# Side-chain edits in a minibinder against a phage connector protein

The binder covered a largely helical surface of the phage gp6-like head-tail connector protein from Acinetobacter, where aromatic and aliphatic side chains lay among acidic residues and polar loops.

Target sequence: MSEELVTLESAKFQLRVLHNREDAHIRLLIKAALKHIENFLDKPLVDVCVDGVLPEDLQYAALLIIGDLHNNRESQVVGTIMTTNKTLENLMMPYRKMGI

Starting binder, 88 residues: SEREVMRKMREYIRLIRKGIDPKRASQLFNEITEYIKNMPDLQQGFTPMLINSVKSKERLINALTLLVPHLDEDNRELLEEYIKRLLQ

Folding the sequences together gives this model.
Amino acid sequence: MSEELVTLESAKFQLRVLHNREDAHIRLLIKAALKHIENFLDKPLVDVCVDGVLPEDLQYAALLIIGDLHNNRESQVVGTIMTTNKTLENLMMPYRKMGI
Amino acid sequence: SEREVMRKMREYIRLIRKGIDPKRASQLFNEITEYIKNMPDLQQGFTPMLINSVKSKERLINALTLLVPHLDEDNRELLEEYIKRLLQ
Repeated sequence: MSEELVTLESAKFQLRVLHNREDAHIRLLIKAALKHIENFLDKPLVDVCVDGVLPEDLQYAALLIIGDLHNNRESQVVGTIMTTNKTLENLMMPYRKMGI
Repeated sequence: SEREVMRKMREYIRLIRKGIDPKRASQLFNEITEYIKNMPDLQQGFTPMLINSVKSKERLINALTLLVPHLDEDNRELLEEYIKRLLQ
């Protein structure tokens, strides 16, 4: 249940990967994406959940980060992710002040 | 705007998850699909949000099936394959 703030199935769909051969790697990407959001918010993700569900804005942010992390394993070009940073901030910023 | 359509997606998914207010859900669906029809990245983002949030298999399949004709070819093919796997 707690591992399903972003399900493996939703992440696989985001990555367009319907086979199971990358499941272990994709689980690591989910963990890294959720940690990134948690670090940005500077509070545990449980504090922004409603009934154990991560707000959809943060779900989408996690999916974008997962996609970026997955693509970067094939890239040697630094800085190819710049267009998603502003979108990520817009999705995450409202939740930074939540609970204060 | 992209921010506004995200709010509509969030509310639509909430209504589908709870199985309530079908007239409002239908209105939101029409607004969302009109906005994203030429935006394949948002199409790709909307679908996993449904998969992640809608836990009822029956409601999920129904929502995904409604979405299929509104997607670009590549996104449609992926979703059709996913639905087929859900029905297995």

Binder helix 1 lay against the target's Glu56, Asp57 and Tyr60, helix 5 covered its Phe13, Arg16 and Leu18, and helix 3 reached both patches. All structures and outcomes here were computed, not measured. Each mutant was built from, and compared with, the incumbent, the best design at that point.

## N52S/L78Y

N52S/L78Y was predicted to bind far more weakly than the incumbent. Binder Asn52 had hydrogen-bonded to the target's Leu5 backbone, Thr7, Ser10 and Gln59, while binder Leu78 had rested on target Phe13, Arg16 and Leu18. The mutant could not be placed reliably. Serine may have been too short or tyrosine too bulky, but the pairing left the cause open.

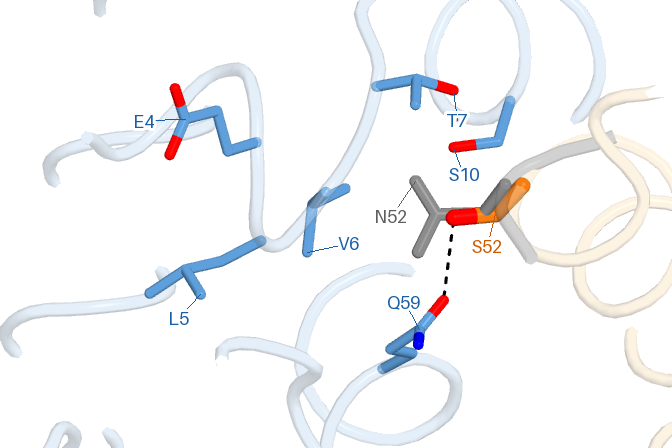
N52S near target Leu5, Thr7, Ser10 and Gln59, with the old side chain gray, the new one orange and target residues blue. Throughout, dashed lines are the polar contacts of just the one model drawn; the text follows the consensus of the predictions, so the two can differ.

## M6V/Y82L

Modelled binding under M6V/Y82L was severely impaired. Binder Met6 had leaned on target Tyr60, and binder Tyr82 on target Phe13. No convincing complex remained. Both replacements shortened a side chain facing an aromatic ring, so either could have loosened the packing.

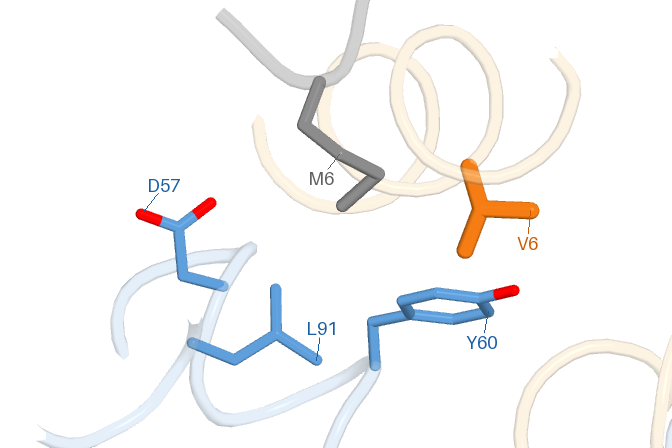
M6V laid onto the incumbent's pose, with target Asp57, Tyr60 and Leu91.

## G45N

G45N was highly unfavorable for predicted binding. Binder Gly45, in helix 3, had only grazed target Gln14 and Tyr60, yet the mutant had no well-defined position on the target. Glycine probably allowed a close approach that left no room for asparagine.

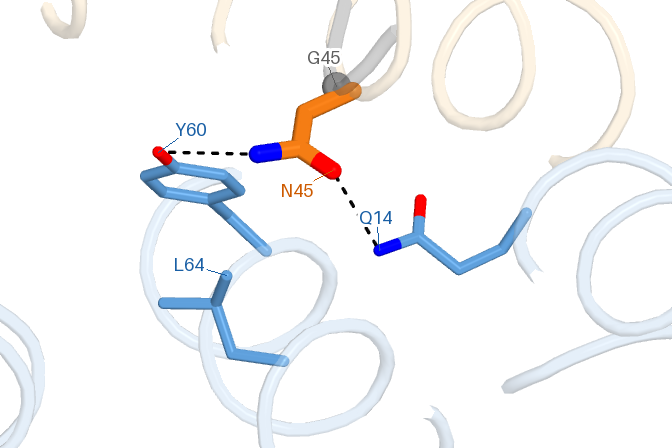
G45N beside target Gln14, Tyr60 and Leu64.

## Q44Y/R85I

In the model, Q44Y/R85I appeared to leave the binder much worse at binding. Binder Gln44 had hydrogen-bonded to target Arg16 and the backbone of Phe13 and Gln14, and binder Arg85 to the target's Leu18 backbone. The binding mode became uncertain. Tyrosine cannot mimic an amide and isoleucine's side chain cannot hydrogen-bond, so either edit might have been responsible.

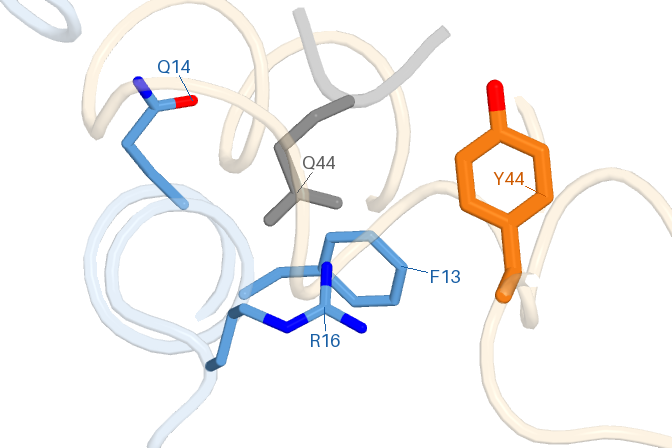
Q44Y laid onto the incumbent's pose, with target Phe13, Gln14 and Arg16.

## T47V

Against the incumbent, T47V gave stronger computed binding, and it was carried forward. Binder residue 47 sat against target Phe13 before and after. Valine keeps threonine's shape but trades its hydroxyl for a methyl, which plausibly suited the nonpolar ring. Elsewhere, binder Met6 gained contact with target Asp57 and binder Ser53 a hydrogen bond to target Glu56, while binder Asn52 lost its bond to the target's Leu5 backbone and its packing against Ser10.

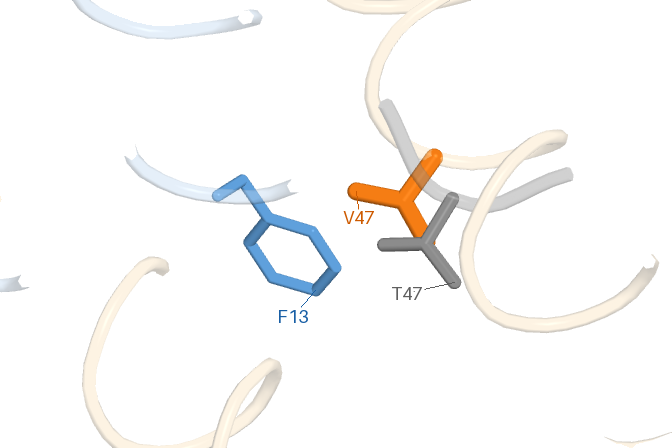
T47V beside target Phe13.

## N75H

Predicted binding was badly impaired by N75H. Binder Asn75, in helix 5, had hydrogen-bonded to target Arg16, and the mutant yielded no dependable complex. Histidine can also accept a hydrogen bond, but its larger ring may not have fitted the same geometry.

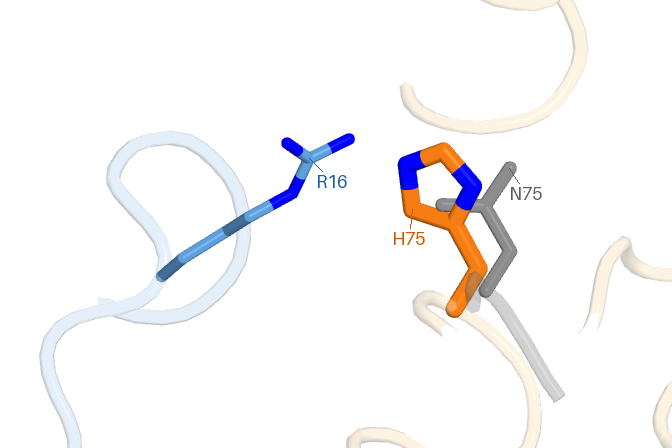
N75H beside target Arg16.

## V47W

V47W was strongly unfavorable for modelled binding. Where binder Val47 had fitted against target Phe13, no trustworthy arrangement emerged. Pairing aromatic rings can help at an interface, but the indole was probably too large for this spot.

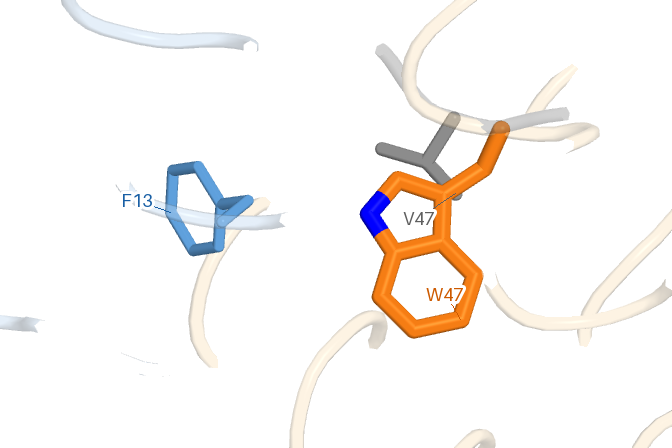
V47W beside target Phe13.

## L78R

L78R appeared to make a far poorer binder in the prediction. Binder Leu78 had nestled against target Phe13, Arg16 and Leu18, and the mutant's placement was unresolved. Arginine would have brought a positive charge close to target Arg16 and onto a nonpolar patch, both likely costs.

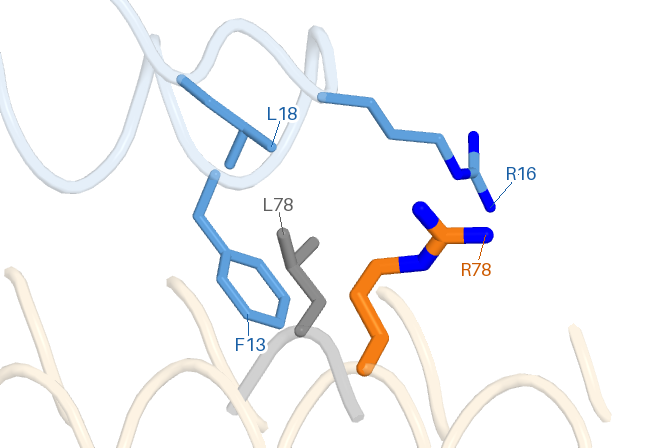
L78R among target Phe13, Arg16 and Leu18.

## V47I/L78D

V47I/L78D came out far weaker than the incumbent in computed binding. Both binder positions had touched target Phe13, and no clear binding mode survived. Aspartate might seem a partner for target Arg16, but would cover the target's Phe13 and Leu18 poorly. Isoleucine may also have crowded the ring, and the two effects could not be separated.

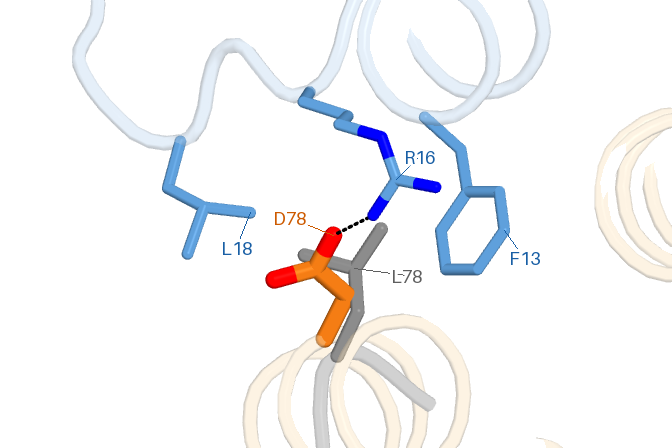
L78D among target Phe13, Arg16 and Leu18.

## Q44D

Under Q44D, expected binding was greatly impaired. In the incumbent, binder Gln44 had hydrogen-bonded to the backbone of target Gln14; the mutant could not be positioned with any certainty. Aspartate is shorter and lacks the amide's donor group, so it probably could not maintain that bond.

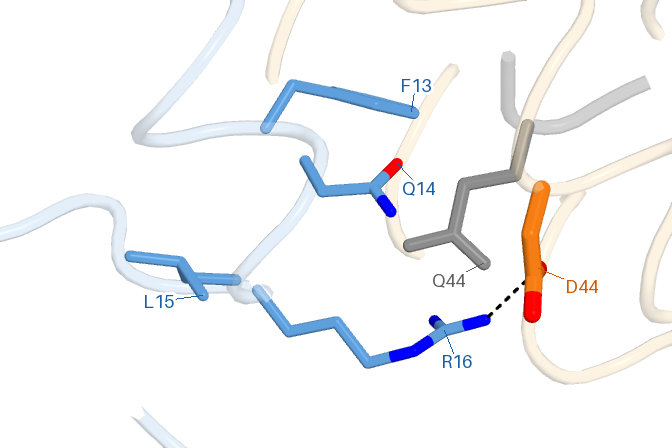
Q44D near target Phe13, Gln14, Leu15 and Arg16.

## E2L

E2L was favorable for predicted binding and joined T47V in the incumbent. Binder Glu2 had only brushed target Tyr60, whereas leucine packed against target Leu91. This nonpolar contact apparently outweighed the loss of binder Arg10's salt bridge to target Asp57 and binder Ser53's hydrogen bonds to target Glu56 and Gln59.

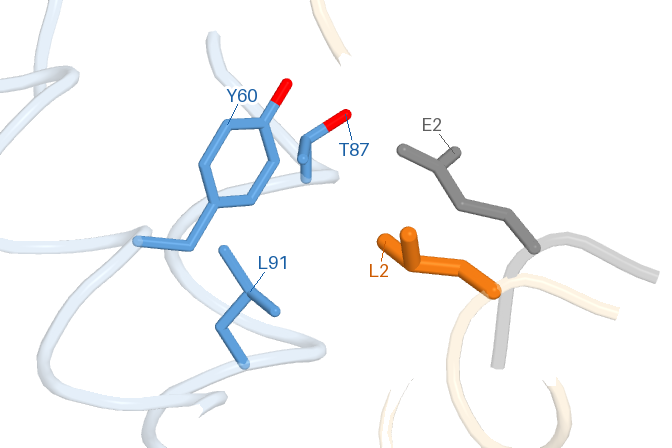
E2L near target Tyr60, Thr87 and Leu91.

## V47T/L78Y

In the model, V47T/L78Y left the binder much less able to bind. Binder Val47 and Leu78 had both contacted target Phe13, and the mutant gave no credible complex. Threonine had supported an interface in the starting design, so suspicion fell on the bulkier tyrosine, although L78Y was never tested alone.

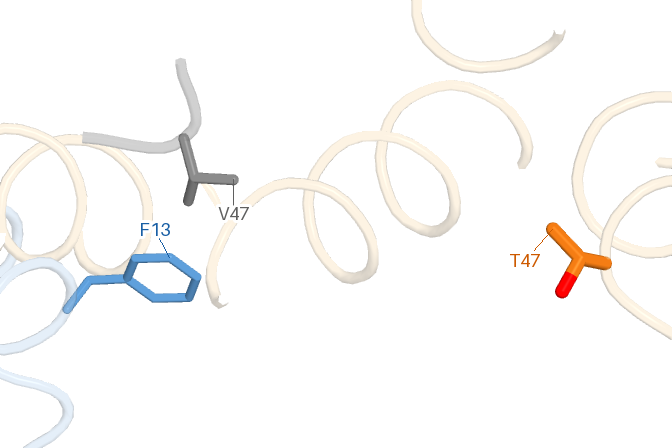
V47T laid onto the incumbent's pose, with target Phe13.

## L87K

L87K was predicted to bind more strongly than the incumbent and was kept. Neither leucine nor lysine at this binder position, late in helix 5, made lasting contact with the target. Binder Arg10 regained its salt bridge to target Asp57 and a hydrogen bond to target Tyr95, but the contacts did not explain how the edit acted.

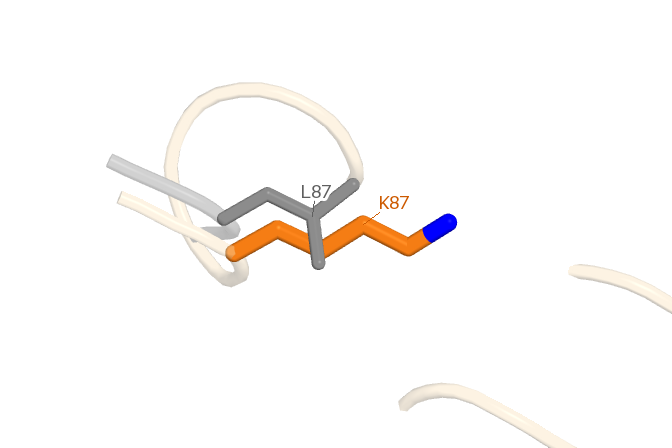
L87K, with no target residue near enough to draw.

## R10I

Computed binding was sharply impaired by R10I. Binder Arg10 had formed salt bridges with target Glu56 and Asp57 and hydrogen-bonded to target Tyr95. With isoleucine the complex was poorly defined, presumably because a short hydrocarbon could not complement this acidic patch.

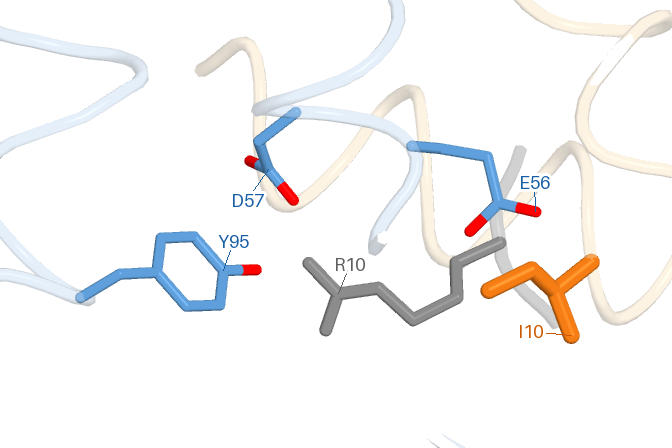
R10I laid onto the incumbent's pose, with target Glu56, Asp57 and Tyr95.

## R7P/P48A

R7P/P48A was favorable for modelled binding, and both edits were retained. Binder Pro48 had touched target Ser10, Phe13, Gln14 and Leu63; alanine kept only Gln14 and Leu63. Binder residue 7 had no persistent target contact in either form. Binder Gln44 recovered packing against target Phe13 and a hydrogen bond to target Arg16, binder Arg3 gained a hydrogen bond to target Asn90, and binder Arg10 lost its bond to target Tyr95.

Alanine may have let helix 3 settle differently, while proline, usually awkward in a helix, may have reshaped helix 1. Neither edit could be credited alone.

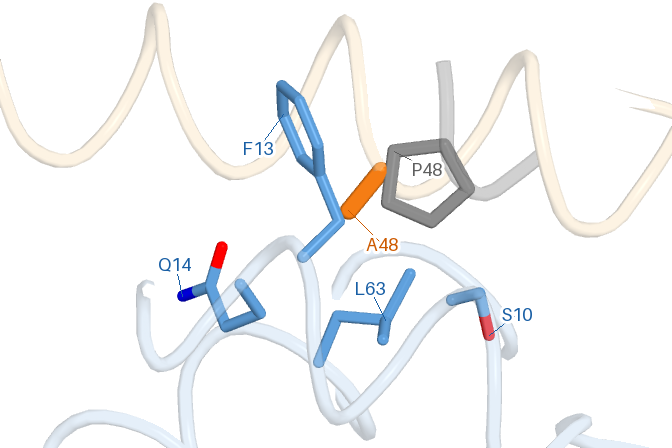
P48A near target Ser10, Phe13, Gln14 and Leu63.

## I51V

I51V appeared to leave the binder worse at binding in the model. Binder Ile51 had lain against target Glu9, Ser10 and Phe13, and valine, a carbon shorter, no longer reached the ring. That gap was a likely cause, although binder Arg3 also lost its hydrogen bond to target Asn90, and binder Ile13 its contact with target Glu56.

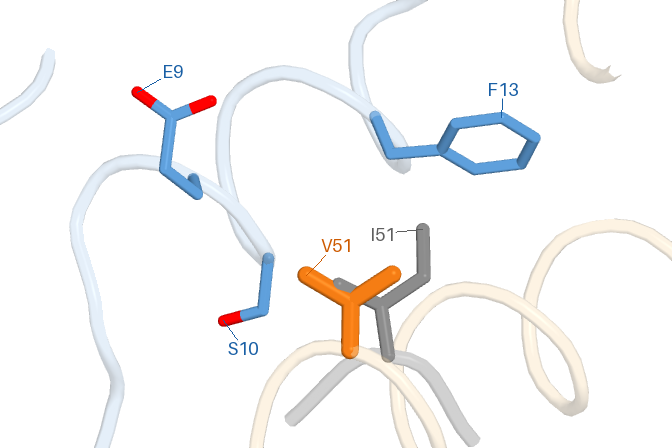
I51V near target Glu9, Ser10 and Phe13.

## V47F/K57N

Compared with the incumbent, V47F/K57N had far weaker predicted binding. Binder Val47 had met target Phe13, and binder Lys57 had lain against target Glu9. The mutant had no reliable placement. Crowding by phenylalanine would fit the tryptophan result, but removing a lysine beside an acid may also have mattered.

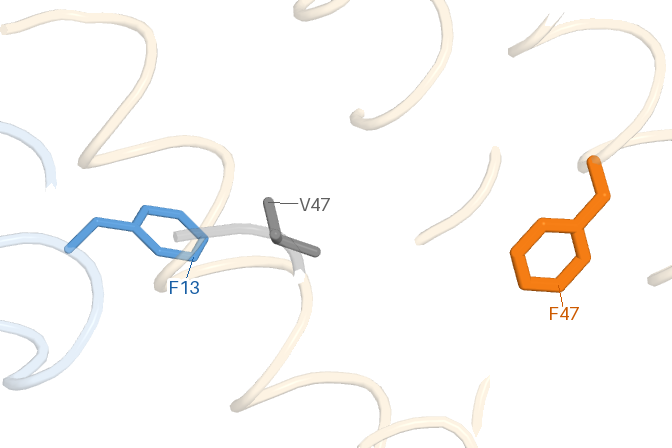
V47F laid onto the incumbent's pose, with target Phe13.

## The E2L/R7P/T47V/P48A/L87K design

The best design overall carried E2L/R7P/T47V/P48A/L87K. It had a well-defined modelled interface and was predicted to bind far better than the start.

Final sequence: SLREVMPKMREYIRLIRKGIDPKRASQLFNEITEYIKNMPDLQQGFVAMLINSVKSKERLINALTLLVPHLDEDNRELLEEYIKRLKQ

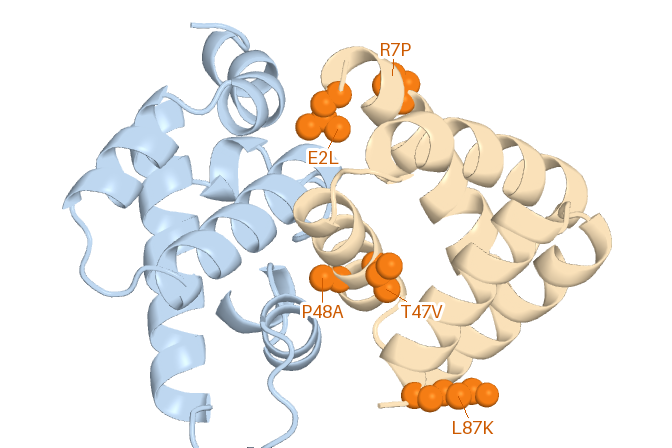
The whole final complex, with the target pale blue, the binder pale orange and side chains that differ from the start as orange spheres.

## What the target wanted from a binder

The predictions favored closely fitted aliphatic side chains around target Phe13: valine at binder position 47, isoleucine at 51 and leucine at 78, although Leu78 was not among the final contacts. In binder helix 1 they favored Leu2 against target Leu91, Met6 against target Tyr60 and positively charged Arg10 at target Glu56 and Asp57.

They also favored keeping binder Gly45 and the amides Gln44, Asn52 and Asn75, though the last was likewise absent from the final interface. Binder Lys87 helped without steady contact, and the evidence for binder Met6, Pro7, Ala48 and Asn52 came only from paired edits.

The predictions argued against added bulk at binder positions 45 and 47, charge or tyrosine at 78, shorter side chains at 44 and 51, and a nonpolar residue in place of the arginine facing the acidic patch.